Designing a nanobody against the toxin RelE

The target is RelE, a bacterial addiction module toxin.

Target sequence: MSKPAPVSVIETPEFLAATRRMMTDEERGLLVDYLAYNPVAGDLIPGTGGVRKLRWGLDGRGKRGGARVVYFYHSEAMPLFALTVYAKSERADLSQADRNDFRRLTAMLADAYTKGSKR

Starting nanobody, numbered sequentially along the chain: QVQLQESGGGLVQAGGSLRLSCAASGRVSSILLMGWFRQAPGTEREFVAAILWDDEIPYYADSVKGRFTISIDKAKNTVYLQMNSLKPEDTAVYYCAAFTINFRSLIRIYWGQGTQVTVSS

The structures and binding effects described here may be plausible, but they are all predictions, and none has been measured.

Round 1 makes N102→A and R104→Y in the nanobody's CDR3, for a large predicted loss against the reference (the best design so far, here the starting one). Binder N102 only grazes the target's E14 and T84, while binder R104 has a backbone hydrogen bond with target R91. The variant cannot be placed reliably on RelE, so its contacts are unknown, and either mutation could be responsible.

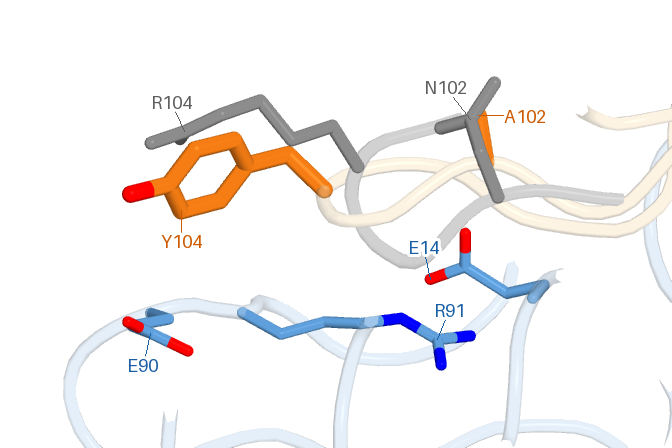
N102→A and R104→Y near target E14, E90 and R91, with old side chains in gray, new ones in orange and target residues in blue. The close-ups each come from a single predicted structure, whose polar contacts are dashed; some don't hold up in repeat predictions, and the text doesn't count them.

Round 2 tries R104→S and S105→R, and is expected to reduce affinity sharply. In the reference, binder S105 lies at the edge of contact with target R91 and D98. Moving the arginine one step along the loop preserves its net charge, yet no convincing complex emerges, which suggests that charge alone does not hold this loop in place.

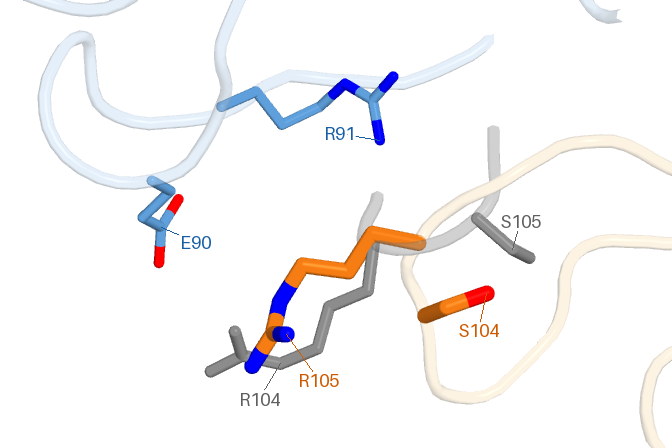
R104→S and S105→R near target E90 and R91, with the variant overlaid on the reference pose.

With F103→M and I109→F, round 3 gives a much poorer predicted binder. Binder F103 rests against target R21 and E90 and forms a backbone hydrogen bond with E14, while binder I109 meets target D101 and R104. Both replacements stay hydrophobic but change shape, and the binding mode becomes uncertain.

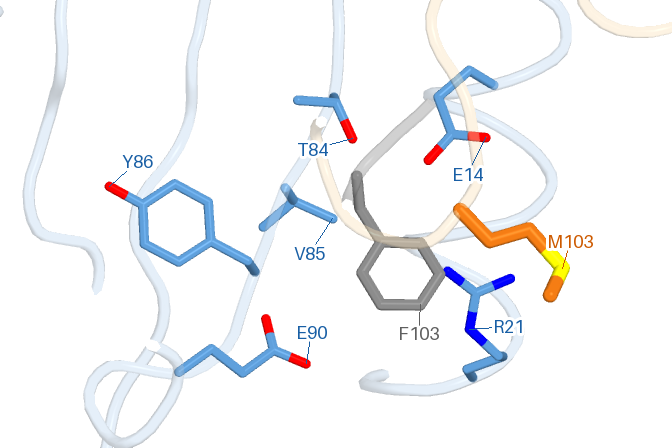
F103→M among target E14, R21, T84, Y86 and E90.

Round 4 tests L32→Y alone, in CDR1, and the predicted loss is large. The leucine sits against target T12, and with tyrosine there the nanobody has no dependable pose. A likely reading is that this spot has room for a modest aliphatic side chain but not for a long, rigid ring tipped with a hydroxyl.

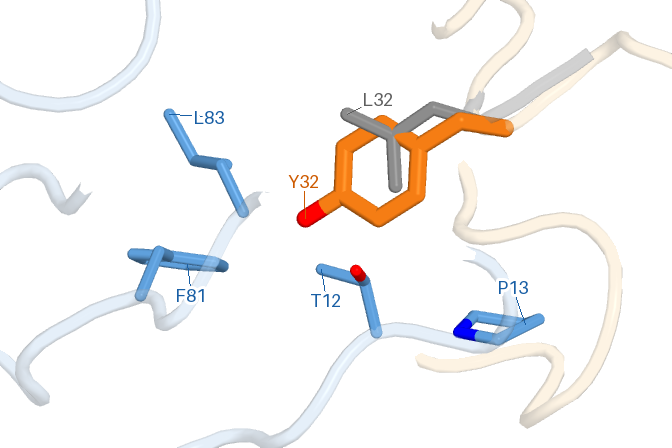
L32→Y beside target T12, P13, F81 and L83, with the variant overlaid on the reference pose.

In round 5, L52→I in CDR2 is expected to weaken binding greatly. The leucine only brushes target I10, whereas the isoleucine reaches target L109 and Y113. Elsewhere, binder I107 loses touch with target D98. These contacts do not explain so large a drop, and they show that touching more of the target locally need not improve a design.

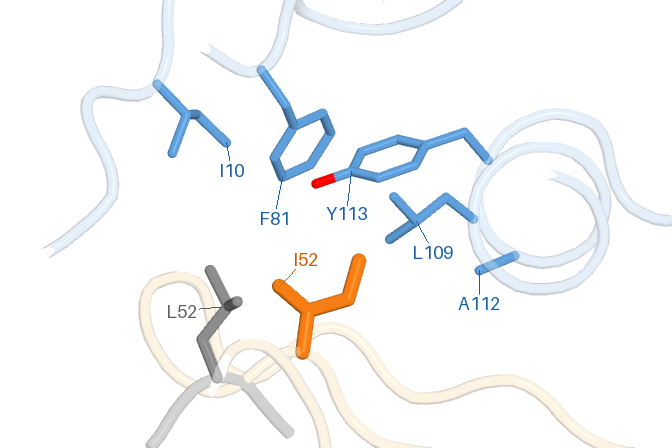
L52→I near target I10, F81, L109 and Y113.

Round 6 pairs F103→P with I107→V and yields a poorer predicted binder. Proline makes only glancing contact with the target, and the backbone hydrogen bond to target E14 disappears, perhaps because proline has no amide hydrogen to donate. The shorter valine keeps target D101, F102 and L105 but no longer reaches D98. Binder L33 picks up target L109, which apparently does not make up for the losses.

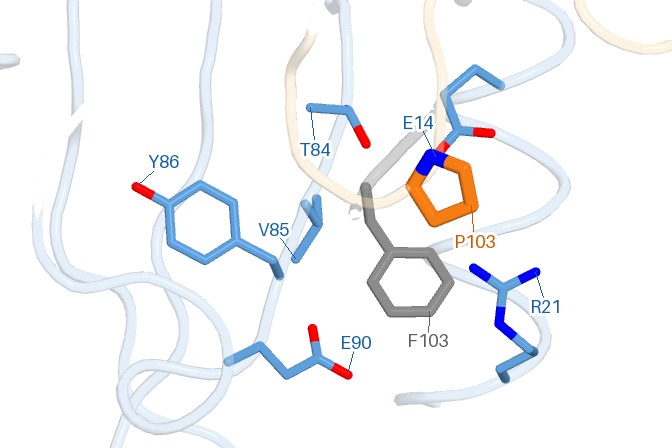
F103→P near target E14, R21, T84 and E90.

F99→I and R104→E come together in round 7, and predicted affinity falls steeply. Binder F99 lies across R104, L105 and M108 on a target helix, a broad surface that suits an aromatic ring. The variant gives up that ring and also reverses a charge in CDR3. It has no trustworthy pose to help separate the two effects.

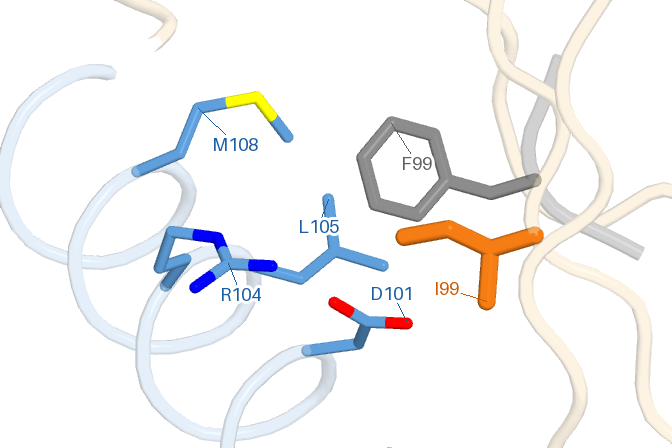
F99→I beside target D101, R104, L105 and M108.

Round 8 introduces L33→I and I109→V, for a large predicted loss. In the reference, binder L33 contacts target M108, and binder I109 contacts target D101 and R104. The swaps look mild, one moving a branch toward the backbone and the other removing a carbon, but the variant no longer docks convincingly. Side-chain shape may matter closely along this helix.

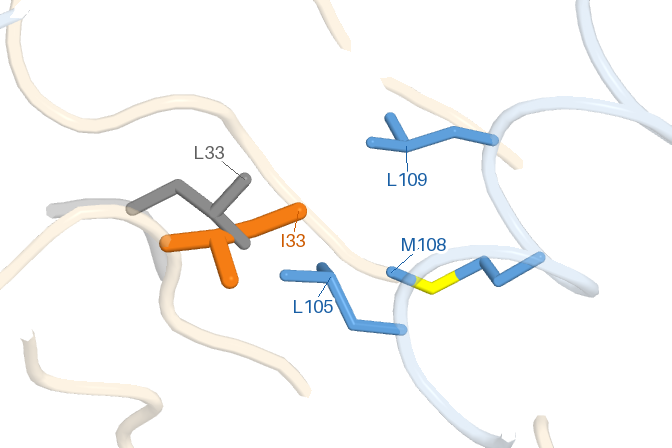
L33→I next to target L105, M108 and L109.

Round 9, with N102→Y and F103→I, is a far poorer predicted binder. A bulky ring replaces the asparagine that skims target E14 and T84, and a β-branched side chain replaces the phenylalanine lying against target R21 and E90. Either could disturb the loop near E14, but the complex is too uncertain to tell.

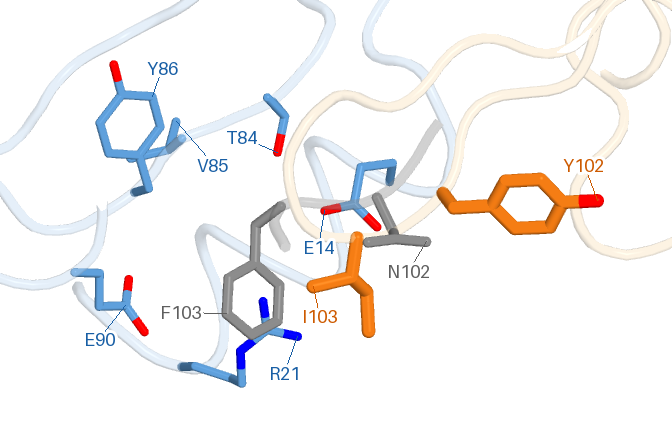
N102→Y and F103→I near target E14, R21, T84, Y86 and E90.

The mutations in round 10 are I101→E and L106→F, which together are expected to reduce affinity a great deal. Binder I101 touches target E14 and L83, so a glutamate there would put a negative charge beside both an acid and a hydrophobic residue. Phenylalanine may also be too large for the space binder L106 fills among target R91, L94 and F102. With no reliable pose, both ideas remain inferences.

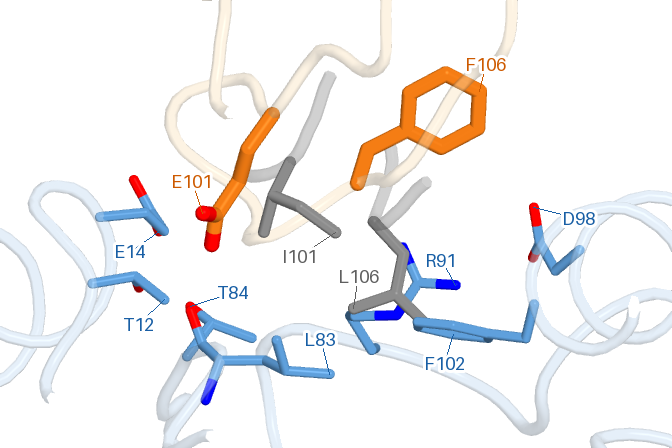
I101→E and L106→F near target E14, L83, R91 and F102, with the variant overlaid on the reference pose.

Round 11 combines P58→A in CDR2 with F103→A in CDR3, and the result is a predicted gain. Binder P58 has no lasting contact with the target, but A58 forms a backbone-to-backbone hydrogen bond with S117 in the target's C-terminal tail. Replacing proline frees an amide and loosens the backbone, which may allow this pairing. Binder A103 gives up the ring's contacts with target R21 and E90 but keeps the backbone bond to E14.

Elsewhere, binder L32 gains target L109, binder I57 gains G116 and binder I101 gains T84, while binder D54 loses P13. Neither mutation can be credited alone, and both carry forward in the new reference.

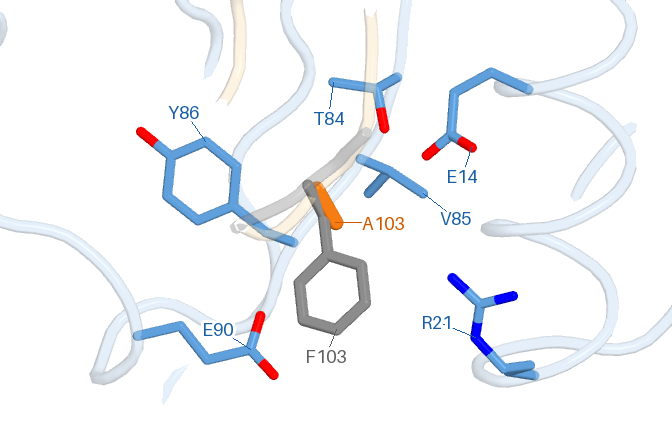
F103→A near target E14, R21, T84 and E90.

Round 12 applies L52→F and S105→G to this reference, for a large predicted loss. Binder L52 now nestles among target F81, L109 and Y113, while binder S105 only just reaches target R91. The variant's placement is unresolved. Phenylalanine may overfill the hydrophobic patch, or glycine may make CDR3 too flexible. Taken with round 5, the result hints that position 52 prefers the shape of leucine.

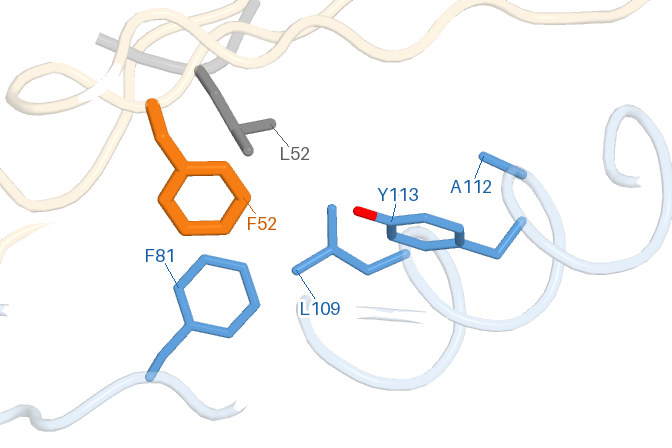
L52→F among target F81, L109, A112 and Y113.

In round 13, Y59→F and F99→M make a much poorer predicted binder. Binder Y59 lies along target M108, D111 and A112 and hydrogen-bonds to the backbone of M108, presumably through the hydroxyl that phenylalanine lacks. Methionine at 99 removes the ring covering target R104, L105 and M108. Both mutations thus alter the hold on one helix, and no credible pose remains.

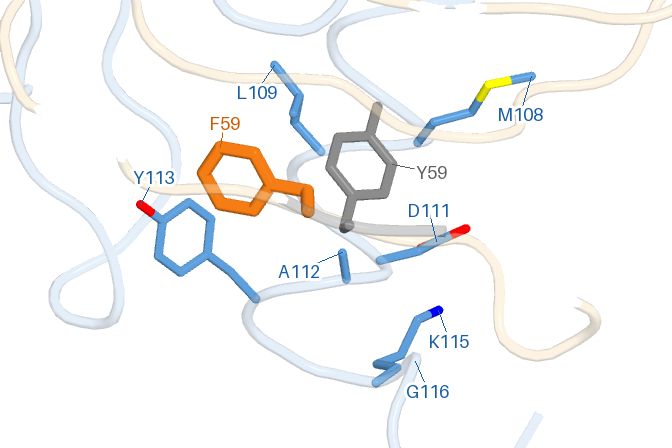
Y59→F alongside target M108, D111, A112 and K115.

Round 14 makes the single mutation D54→I in CDR2, which is expected to enhance affinity. The aspartate has no persistent partner, whereas the isoleucine settles against target I10, T12 and P13. That surface is largely nonpolar, so it probably suits a hydrocarbon side chain better than a carboxylate that prefers water. Nearby, binder L32 takes over the contact with target F81 from binder L52. I54 joins the reference.

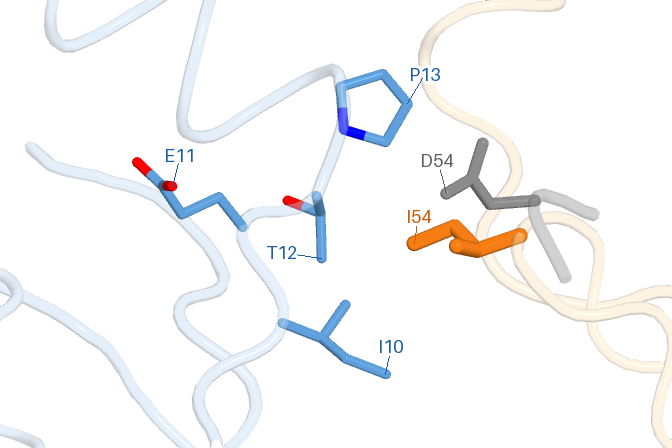
D54→I beside target I10, E11, T12 and P13.

I101→T is the only mutation in round 15, and it brings a large predicted loss. Binder I101 now sits among target L83, T84, F102 and L105, in a mostly hydrophobic pocket between a strand and a helix. Threonine is also β-branched but is smaller and polar, and the variant cannot be positioned with confidence. The pocket seems to need nonpolar bulk.

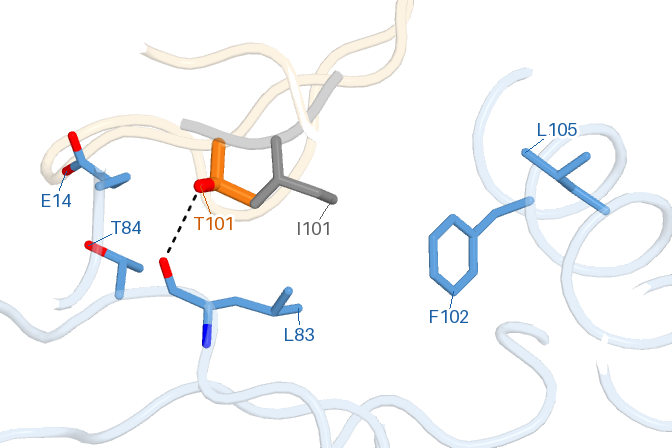
I101→T among target L83, T84, F102 and L105.

Round 16 changes neighboring CDR2 residues, I57→L and A58→H, and gives a better predicted binder. The leucine keeps the isoleucine's contacts with target A112, Y113 and G116 and extends to S117 and K118. The histidine retains the backbone pairing with target S117, adds another hydrogen bond to that residue's backbone and leans against K118. Binder D55 also gains a salt bridge with target K118. A fuller grip on the tail probably explains the gain, though the share of each mutation is unknown. Both enter the reference.

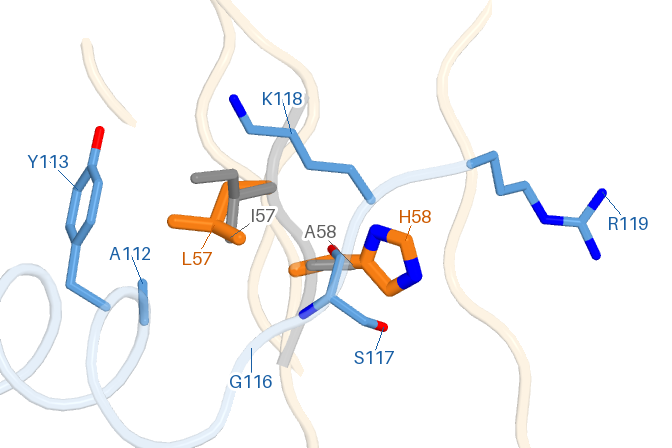
I57→L and A58→H along target A112, Y113, G116, S117 and K118.

Round 17 tries L33→F with N102→S, and predicted affinity drops sharply. The phenylalanine keeps the leucine's contact with target M108 and adds L109, while the serine, like the asparagine, hardly meets target E14 and T84. Binder H58 gains target R119, but binder L52 loses L109. The ring may be crowding L52 out, or the asparagine may help shape CDR3. The contacts alone do not account for the size of the loss.

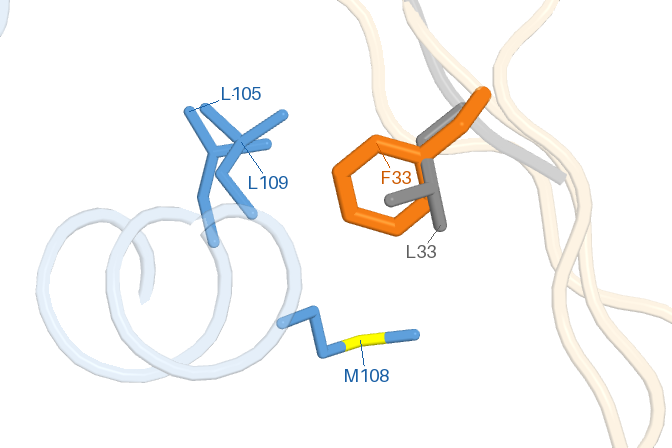
L33→F next to target L105, M108 and L109.

In round 18, I101→Q is expected to reduce affinity greatly. Glutamine forms hydrogen bonds with target T12 and the backbone of L83 and touches E14, but it gives up the isoleucine's contacts with target T84, F102 and L105. Despite a few new contacts elsewhere, binder A103 loses its backbone bond to target E14, binder L32 loses F81, and binder D55 loses its salt bridge with K118. As with threonine and glutamate, a polar side chain appears to be a poor substitute for filling this hydrophobic pocket.

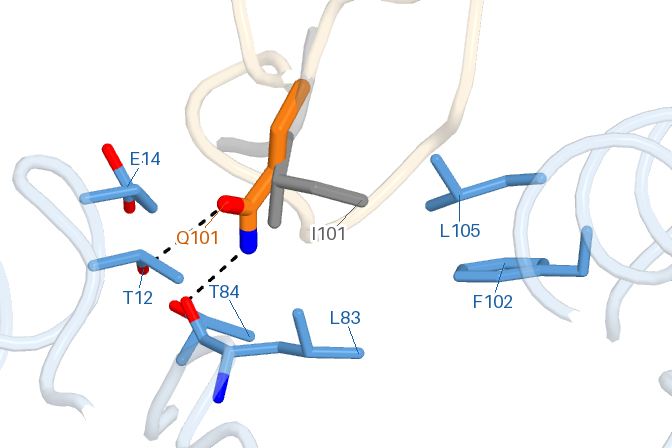
I101→Q near target T12, E14, L83, F102 and L105.

The best design is the reference from round 16, which differs from the start by D54→I, I57→L, P58→H and F103→A. It is a far better predicted binder than the starting nanobody, and its interface is modelled with confidence.

Final sequence: QVQLQESGGGLVQAGGSLRLSCAASGRVSSILLMGWFRQAPGTEREFVAAILWIDELHYYADSVKGRFTISIDKAKNTVYLQMNSLKPEDTAVYYCAAFTINARSLIRIYWGQGTQVTVSS

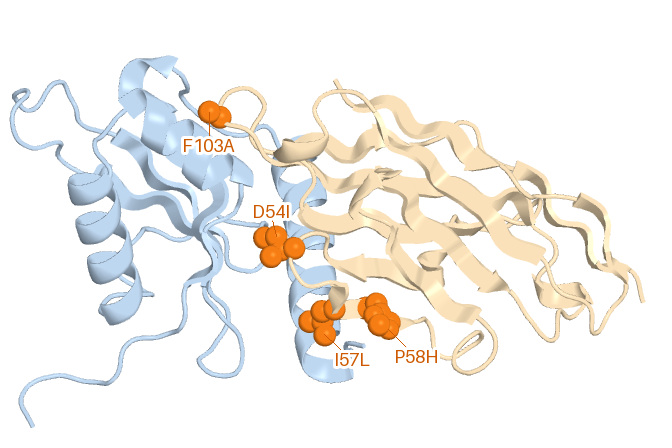
The final complex, with RelE in pale blue, the nanobody in pale orange and the side chains that differ from the start as orange spheres.

The predictions favor a binder that covers RelE's C-terminal helix and the adjoining strand with well-fitted hydrophobic side chains. Binder L33, F37, F47, Y59 and F99 gather around target M108, with the tyrosine also supplying a hydrogen bond. Leucines at binder positions 32 and 52 cover target F81 and L109. Binder I101 fills the pocket lined by target L83, F102 and L105, and binder L106 and I107 extend the cover toward target L94 and D98.

Around that core, the predictions favor a nonpolar side chain at binder position 54, facing target T12 and P13. They also favor a CDR2 that holds the target's tail, with L57 lying along it, H58 bonding to the backbone of S117 and D55 pairing with K118. At binder position 103, alanine is enough to keep the backbone bond to target E14.

The clearest things to avoid, in these predictions, are polar residues at binder position 101, tyrosine at 32 and isoleucine at 52. Prolines at 58 and 103 and replacements for L33, Y59, F99 or R104 in the binder also look unfavorable, though that evidence comes only from paired mutations.